# Fitting a nanobody to ClpS

Our target is ClpS, the ATP-dependent Clp protease adapter protein from Gloeobacter, perhaps just one domain of it: MSTETLERKSVQRKPMPLYKVLLHNDDHTPMNYVIEVLMKTIPKMQPSKARKIMLEAHNGGVAVVIVCALEHAEFYSESLNRHNLTSTYEPDC

Our starting binder is this nanobody: QVQLQESGGGLVQAGGSLRLSCAASGSDLSDYAVGWYRQAPGKQREFVAISNDDYAYYAGSVKGRFTISRDNAKNTVYLQMNSLEPEDTAVYYCNVLDGEREYWGQGTQVTVSA

Computed backbone of the complex, before any changes:
């Protein structure tokens, strides 16, 4: 019944609302720690990208960490906050 | 790239338990948050749970009854479902997000009889 055809193995996109996970600047948090948490929390996060995100938040007040479906965005934002970073999520419009 | 296969579904009496498995190939699940979703006939797909190696988050309707866990050596994520109720009847899917791409398994049917 719900046998997905072989074609779904590659892609399919039902429009799903996407959300930005944001990292906000926090002058009290060491930069290397921010990088470590990003790499621990965000899938496939590379050190160079984590540093770029950290610097963007530091210099501009906020950076986009990842764009994903709502429940993933909630999960990542909560995980970042559990590690004492300041994170929110909002619709990607 | 990532291929996911759910298993462990079946028919169970209300109050019973099942453990679902989500086995992956083509990529190492330790690098991902893995989500579980379910879809009952005539309803929209519903979030159930998500976890990485550090933290797990559950939908309110299953919190306290369902537990997600991992065996990275087998590249498999489990959903332990306890105290099952007829309203838990659905096809259960696991998924991962790799960049902007979502990967879904084929689903496993769970049926809870009164």
């Amino acid at each position: 019944m719900s046998t997905e055809t072989l074609e779904r193995k590659s892609v399919q996109r039902k429009p799903m609302p996407l959300y930005k996970v944001l990292l906000h600047n926090d002058d009290h948090t060491p930069m290397n720690y921010v990088i470590e948490v990003l790499m621990k929390t965000i899938p496939k996060m590379q050190p160079s990208k984590a540093r770029k995100i950290m610097l963007e938040a530091h210099n501009g007040g906020v950076a986009v960490v990842i764009v994903c479906a709502l429940e993933h965005a909630e999960f990542y934002s909560e995980s970042l906050n559990r590690h004492n970073l300041t994170s929110t999520y909002e619709p990607d419009c | 790239q990532v291929q996911l296969q759910e298993s462990g579904g079946g028919l169970v009496q209300a109050g019973g338990s099942l453990r679902l498995s989500c086995a992956a190939s083509g990529s190492d699940l330790s690098d991902y948050a893995v989500g579980w979703y379910r879809q009952a006939p005539g309803k929209q797909r519903e979030f159930v749970a998500i976890s990485n190696d550090d933290y797990a988050y559950y939908a309110g309707s299953v919190k306290g009854r369902f537990t997600i866990s991992r065996d990275n050596a087998k590249n498999t994520v489990y959903l332990q479902m306890n105290s099952l109720e007829p309203e838990d009847t659905a096809v259960y899917y696991c998924n991962v997000l790799d960049g902007e791409r979502e990967y879904w398994g084929q689903g496993t049917q769970v049926t809870v009889s009164a």

The site we will discuss lies along a ClpS helix that offers the rings of H72, F75 and Y76, the acids E71, E74 and E78, and the basic R82. Around it are a strand carrying V67 and C68, and loops carrying M16, L18, P43 and K44.

Every structure and every effect on binding here comes from computational prediction, and none is measured. Numbering runs sequentially along each chain, with no antibody scheme. Each mutant is made from the best design so far, which I call the incumbent, and is compared with it.

## Around the three binding loops

We begin with Y57E, in the binder's CDR2. The starting design has no reliable placement on ClpS, so I cannot say what the tyrosine touches. The predicted outcome is a loss of affinity. The mutant cannot be placed either, so repulsion between the new acid and the target's glutamates is only a guess.

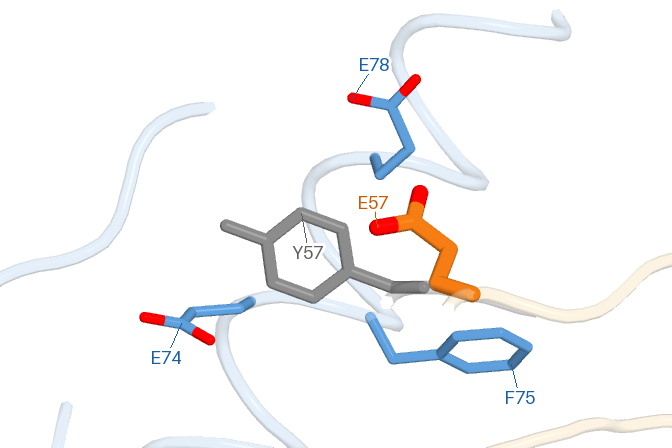
Y57E with target residues E74, F75 and E78; in the close-ups the old side chain is gray, the new one orange and the target's residues blue. Throughout, dashed lines are the polar contacts of just the one model drawn; the text follows the consensus of the predictions, so the two can differ.

N95S shortens a polar side chain at the start of CDR3, whose partners are likewise unknown. With the incumbent as our point of comparison, the computed binding outcome is a loss. We have no trustworthy contacts to explain it, and the asparagine stays.

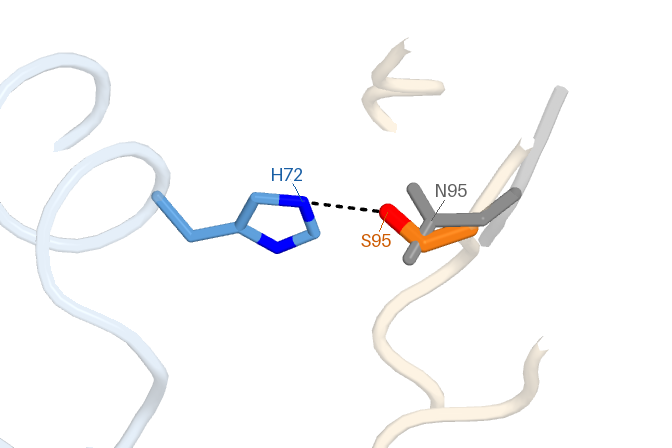
N95S shown with the target's H72.

Back in CDR2, A56L puts a branched hydrocarbon in place of a methyl group that we cannot yet locate on the target. This mutant probably binds worse, according to the prediction. The extra bulk may be hard to accommodate, but neither structure is certain enough to show that.

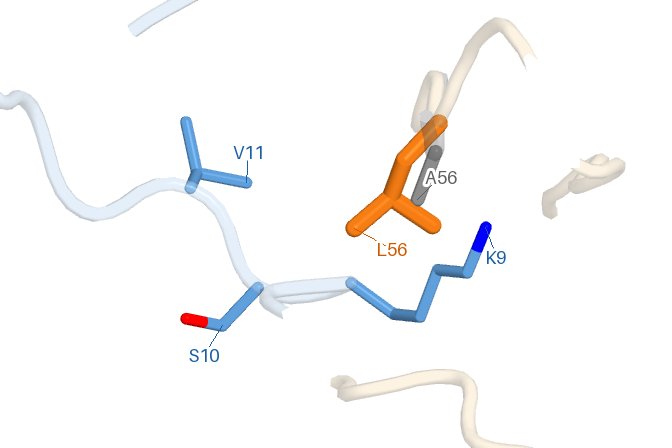
A56L with target residues K9, S10 and V11, the old binder laid onto the new pose.

Y32F removes the hydroxyl from a CDR1 tyrosine, again with no established partners. Versus the incumbent, it is predicted to be about as good a binder. Its placement remains uncertain, so we learn little about the hydroxyl, and we keep the tyrosine.

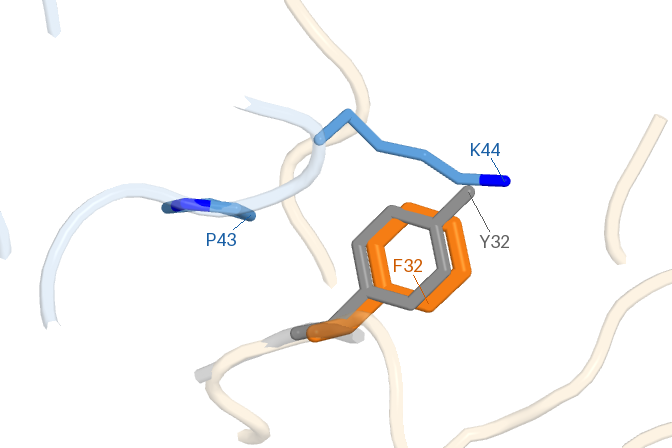
Y32F alongside the target's P43 and K44.

R101K trades one positive side chain for another in CDR3, where the arginine's contacts are unresolved. The binder bearing it is modelled to engage ClpS about as tightly as the incumbent does. The lysine makes no lasting contact with the target, which may be why little changes. The starting design stands.

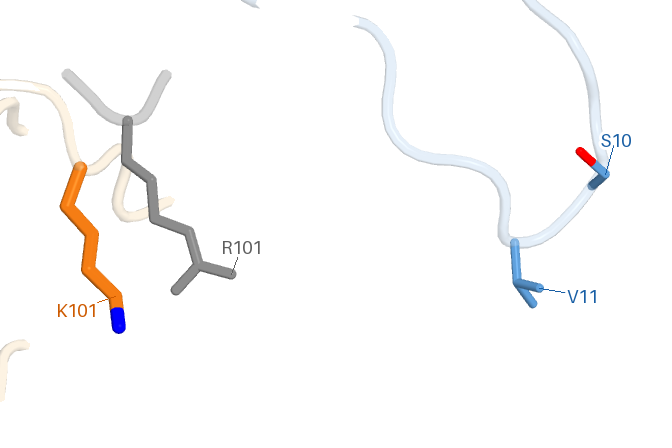
R101K with S10 and V11 of the target.

A33P brings a proline ring into CDR1, replacing an alanine whose neighbours we cannot assign. Versus the incumbent, it is predicted to bind better. We now have a credible complex, with the binder's P33 nestled against the target's P43, F75 and Y76. Proline restricts the backbone and sits well against aromatic rings, so it plausibly both steadies the loop and fills a nonpolar patch. This mutant becomes the incumbent.

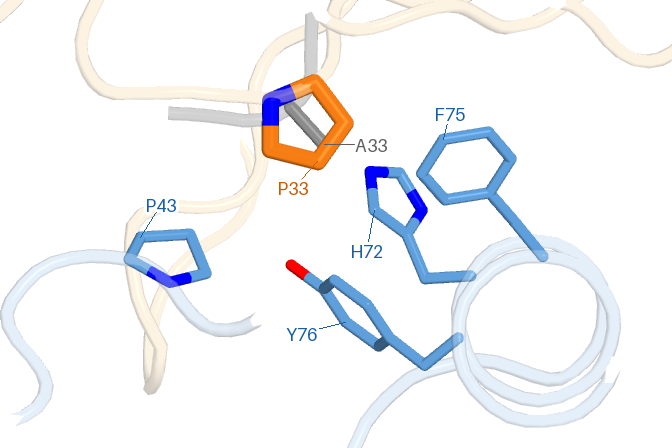
A33P among target residues P43, H72, F75 and Y76.

## CDR2 and the charged contacts

Take I50F, in CDR2, where the isoleucine rests on the target's H72 and F75. The predicted outcome is a large loss of affinity. The nanobody no longer finds a dependable position, and I suspect that a rigid phenyl ring does not fit the space the isoleucine fills.

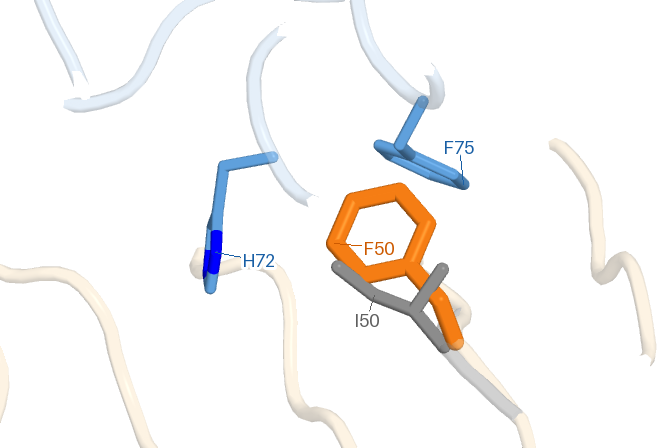
I50F laid onto the earlier design's pose, with the target's H72 and F75.

D54L replaces a CDR2 aspartate that lies against the target's K40, forms a salt bridge with it, and hydrogen-bonds to the target's H83. Set against the incumbent, the computed binding outcome is a heavy loss. No clear arrangement survives. Leucine has a similar branched shape but no charge or side-chain hydrogen bonding, so the polar interactions are probably what it misses.

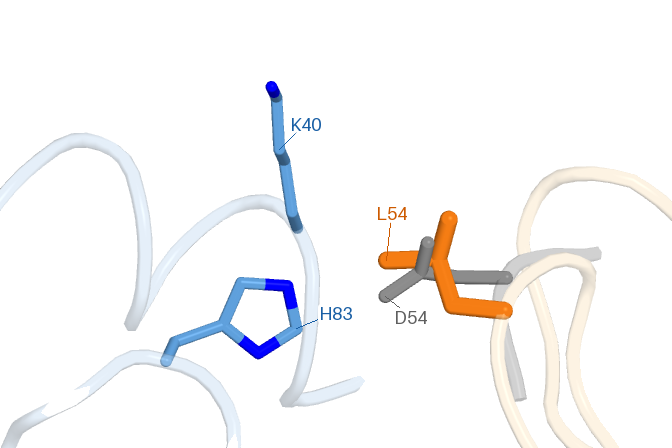
D54L with target residues K40 and H83.

In CDR3, D98S replaces an aspartate that is salt-bridged to the target's K44. This mutant is expected to bind far worse. Its docking becomes uncertain too. Serine is still polar, but it is shorter and neutral, which suggests that the lysine needs a charged partner within reach.

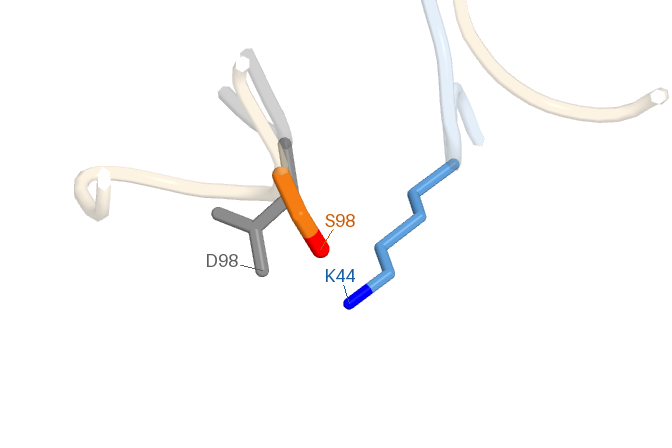
D98S superimposed on the earlier design's pose, with the target's K44.

I50T returns to the isoleucine on the target's H72 and F75, this time with a smaller, more polar residue. Versus the incumbent, it is predicted to be much the weaker binder. There are no reliable new contacts to inspect. With both phenylalanine and threonine faring badly, I infer that this position needs a nonpolar side chain of about isoleucine's size and shape.

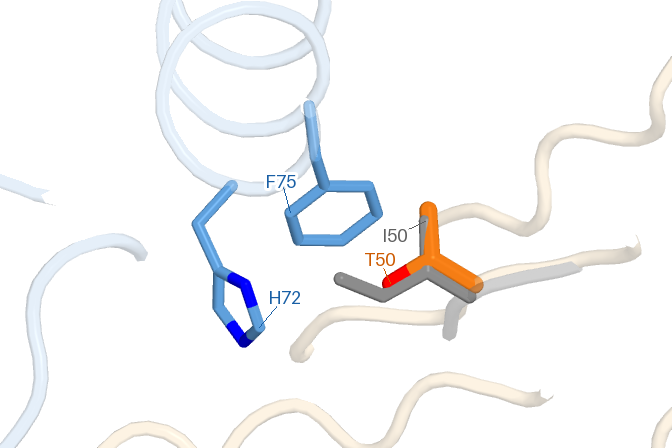
I50T laid onto the earlier design's pose, beside target residues H72 and F75.

Now consider three replacements together: P33L, Y55M and D98T. The proline touches the target's P43, F75 and Y76, the CDR2 tyrosine lies across its F75, E78 and R82, and the aspartate pairs with its K44. The binder bearing all three is modelled to engage ClpS far less tightly than the incumbent does. It has no settled orientation. Loop rigidity, aromatic packing and a charge pair may all suffer, and we cannot divide the blame.

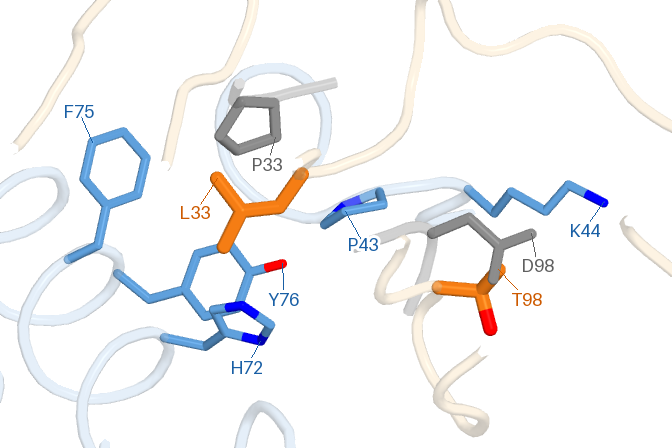
P33L and D98T with target residues P43, K44, H72, F75 and Y76.

Y55G, on its own, removes the whole side chain that covers the target's F75, E78 and R82. Versus the incumbent, it is computed to bind worse. The complex is again ill defined, probably because glycine leaves that stretch of helix uncovered and loosens the loop. Our incumbent still carries only A33P.

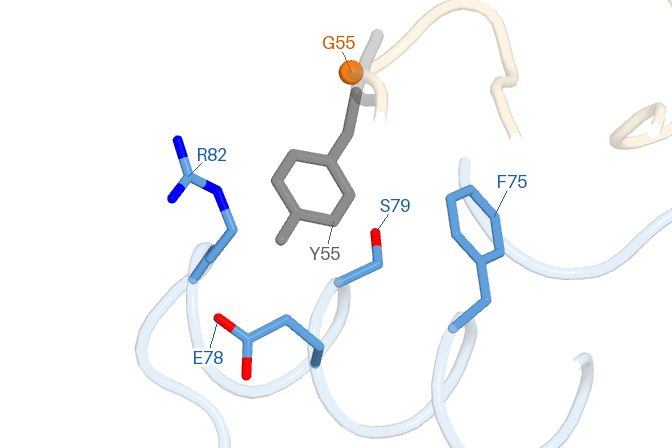
Y55G superimposed on the earlier design's pose, with the target's F75, E78, S79 and R82.

## The target's helix and its flanks

L97V shortens a CDR3 leucine that touches the target's C68 and H72. The predicted outcome is essentially no change in affinity. Valine keeps the contact with H72 and gives up C68, so reaching that cysteine seems to matter little. The replacement is not carried forward.

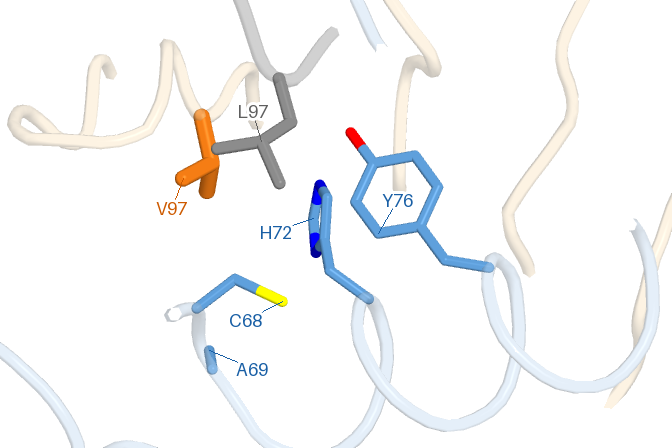
L97V with target residues C68, A69, H72 and Y76.

Y57V revisits a CDR2 tyrosine that, in the incumbent, only grazes the target's E74 and F75. The computed binding outcome, relative to that design, is a loss. The valine mutant cannot be positioned with confidence. Perhaps a short nonpolar side chain cannot reach the helix and has nothing to offer its acids.

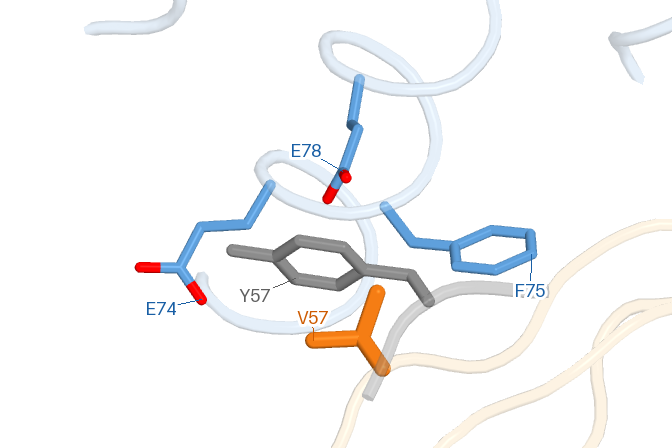
Y57V beside the target's E74, F75 and E78.

Y57R puts a long, positive side chain in place of that same tyrosine at the edge of the target's E74 and F75. This mutant probably binds better, by the prediction. The arginine lies against both residues and forms salt bridges with the target's E74 and E78, while the binder's P33 slips off the target's P43. Reach and complementary charge would explain all three replacements here, since glutamate has the same charge as the patch and valine is short and neutral. Y57R joins A33P in the incumbent.

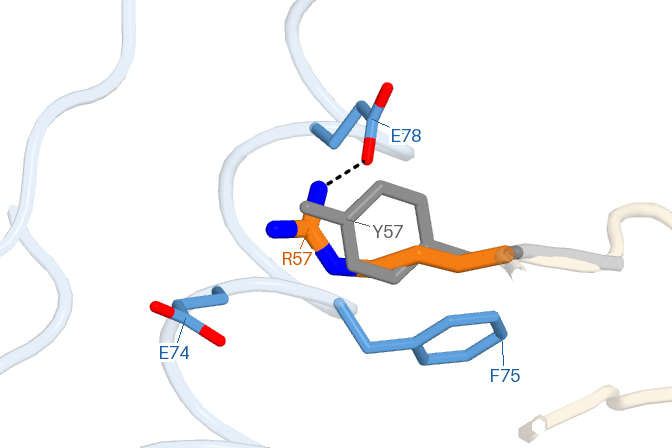
Y57R with E74, F75 and E78 of the target.

Y32W enlarges the CDR1 tyrosine, which now leans on the target's P43 and K44 and hydrogen-bonds to that lysine. Versus the incumbent, this is predicted to be a far weaker binder. It loses any well-defined placement. Phenylalanine was tolerated earlier, so tryptophan's bulk is a likelier cause than the missing hydroxyl, although that earlier comparison involved designs we could not place.

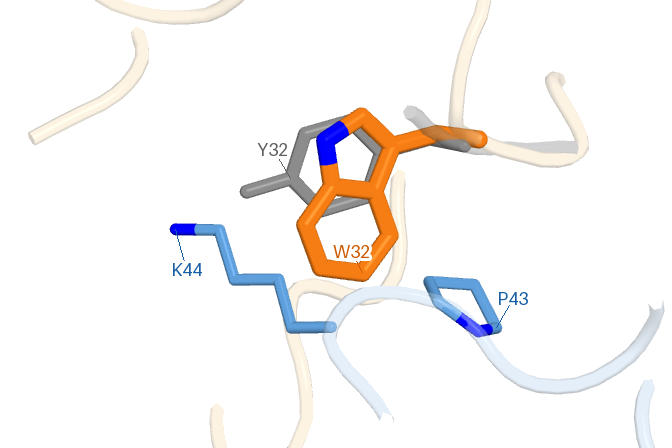
Y32W shown with target residues P43 and K44.

L97A, E100I and R101I come together in CDR3. Beforehand, the leucine touches the target's H72, the glutamate just brushes its M16, and the arginine has no consistent partner. The binder bearing these replacements is modelled to engage ClpS far more tightly than the incumbent does. A97 still meets H72, I100 settles onto the target's L18 and V67, and I101 makes no persistent contact. The new hydrophobic packing at position 100 is a tempting explanation, but no mutant isolates it. All three pass into the incumbent.

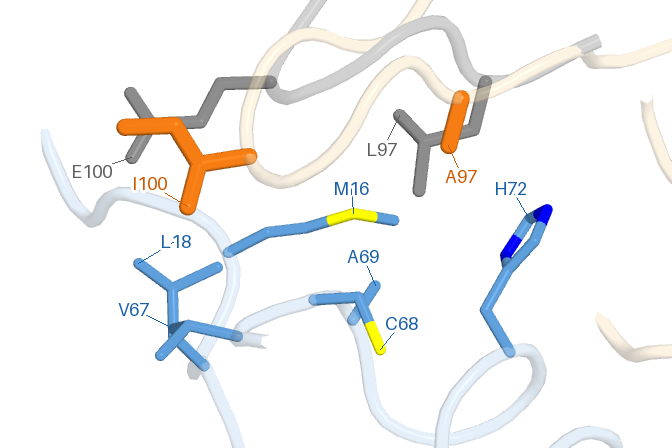
L97A and E100I with target residues M16, L18, V67, C68, A69 and H72.

Y55F takes the hydroxyl off the CDR2 tyrosine, which at this point rests on the target's F75 and R82 and hydrogen-bonds to its E78. Versus the incumbent, it is predicted to bind far better. The nanobody shifts, the phenylalanine lies against the target's F75, E78, S79 and R82, and the binder's R57 renews its packing against F75. My reading is that the ring is the useful part, as the glycine mutant suggests, and that without the hydroxyl it can seat more snugly. We keep this replacement.

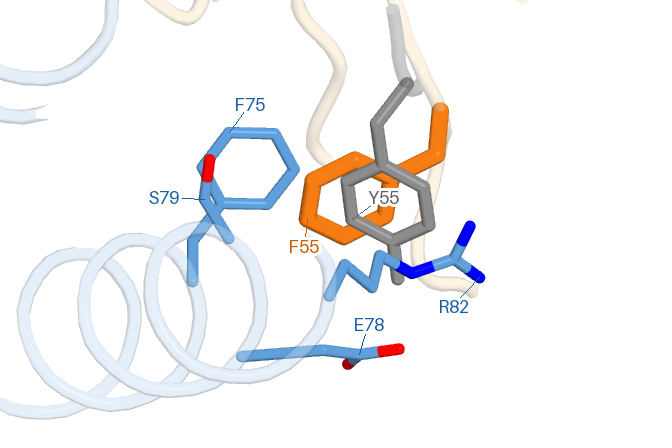
Y55F among the target's F75, E78, S79 and R82.

## What ClpS wants from a binder

The best design overall carries A33P, Y55F, Y57R, L97A, E100I and R101I. It has a confidently modelled interface and is predicted to bind far better than the start.

Here is its sequence: QVQLQESGGGLVQAGGSLRLSCAASGSDLSDYPVGWYRQAPGKQREFVAISNDDFARYAGSVKGRFTISRDNAKNTVYLQMNSLEPEDTAVYYCNVADGIIEYWGQGTQVTVSA

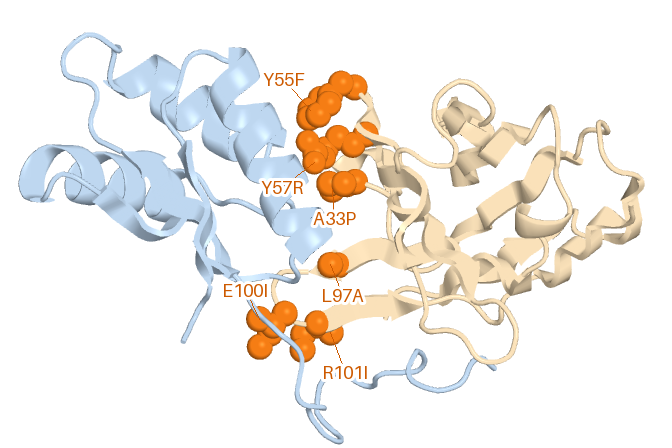
The whole final complex, with the target pale blue, the binder pale orange and the side chains that differ from the start as orange spheres.

At the centre, the predictions favor closely fitted nonpolar side chains around the target's F75. These are proline at binder position 33, isoleucine at 50 and phenylalanine at 55, with the binder's N52 also touching that ring. The target's H72 is met by the binder's I50 and A97 and by a hydrogen bond from N95.

Around that centre, they favor complementary charges: arginine at binder position 57 for the target's E74 and E78, and aspartate at 98 for its K44. Aspartate at 54 is also preferred to leucine, although its earlier contacts are absent from the final interface.

On the flanks, the binder's Y32 covers the target's P43, and I100 reaches its L18 and V67, though the support for I100 comes only from a combined replacement. The framework residues Y37 and F47 meet the target's E71, and the binder's E102 touches its M16, but no mutant tests these.

The predictions argue against tryptophan's bulk at binder position 32, a larger or more polar residue at 50, and neutral replacements for the acids at 54 and 98. They also disfavor stripping the ring from 55 or placing an acid or a short hydrophobe at 57. Leucine at 56 and serine at 95 fare poorly too, though only the starting design tests them. What they favor overall is a snug nonpolar fit on the helix, with each nearby charge pair kept intact.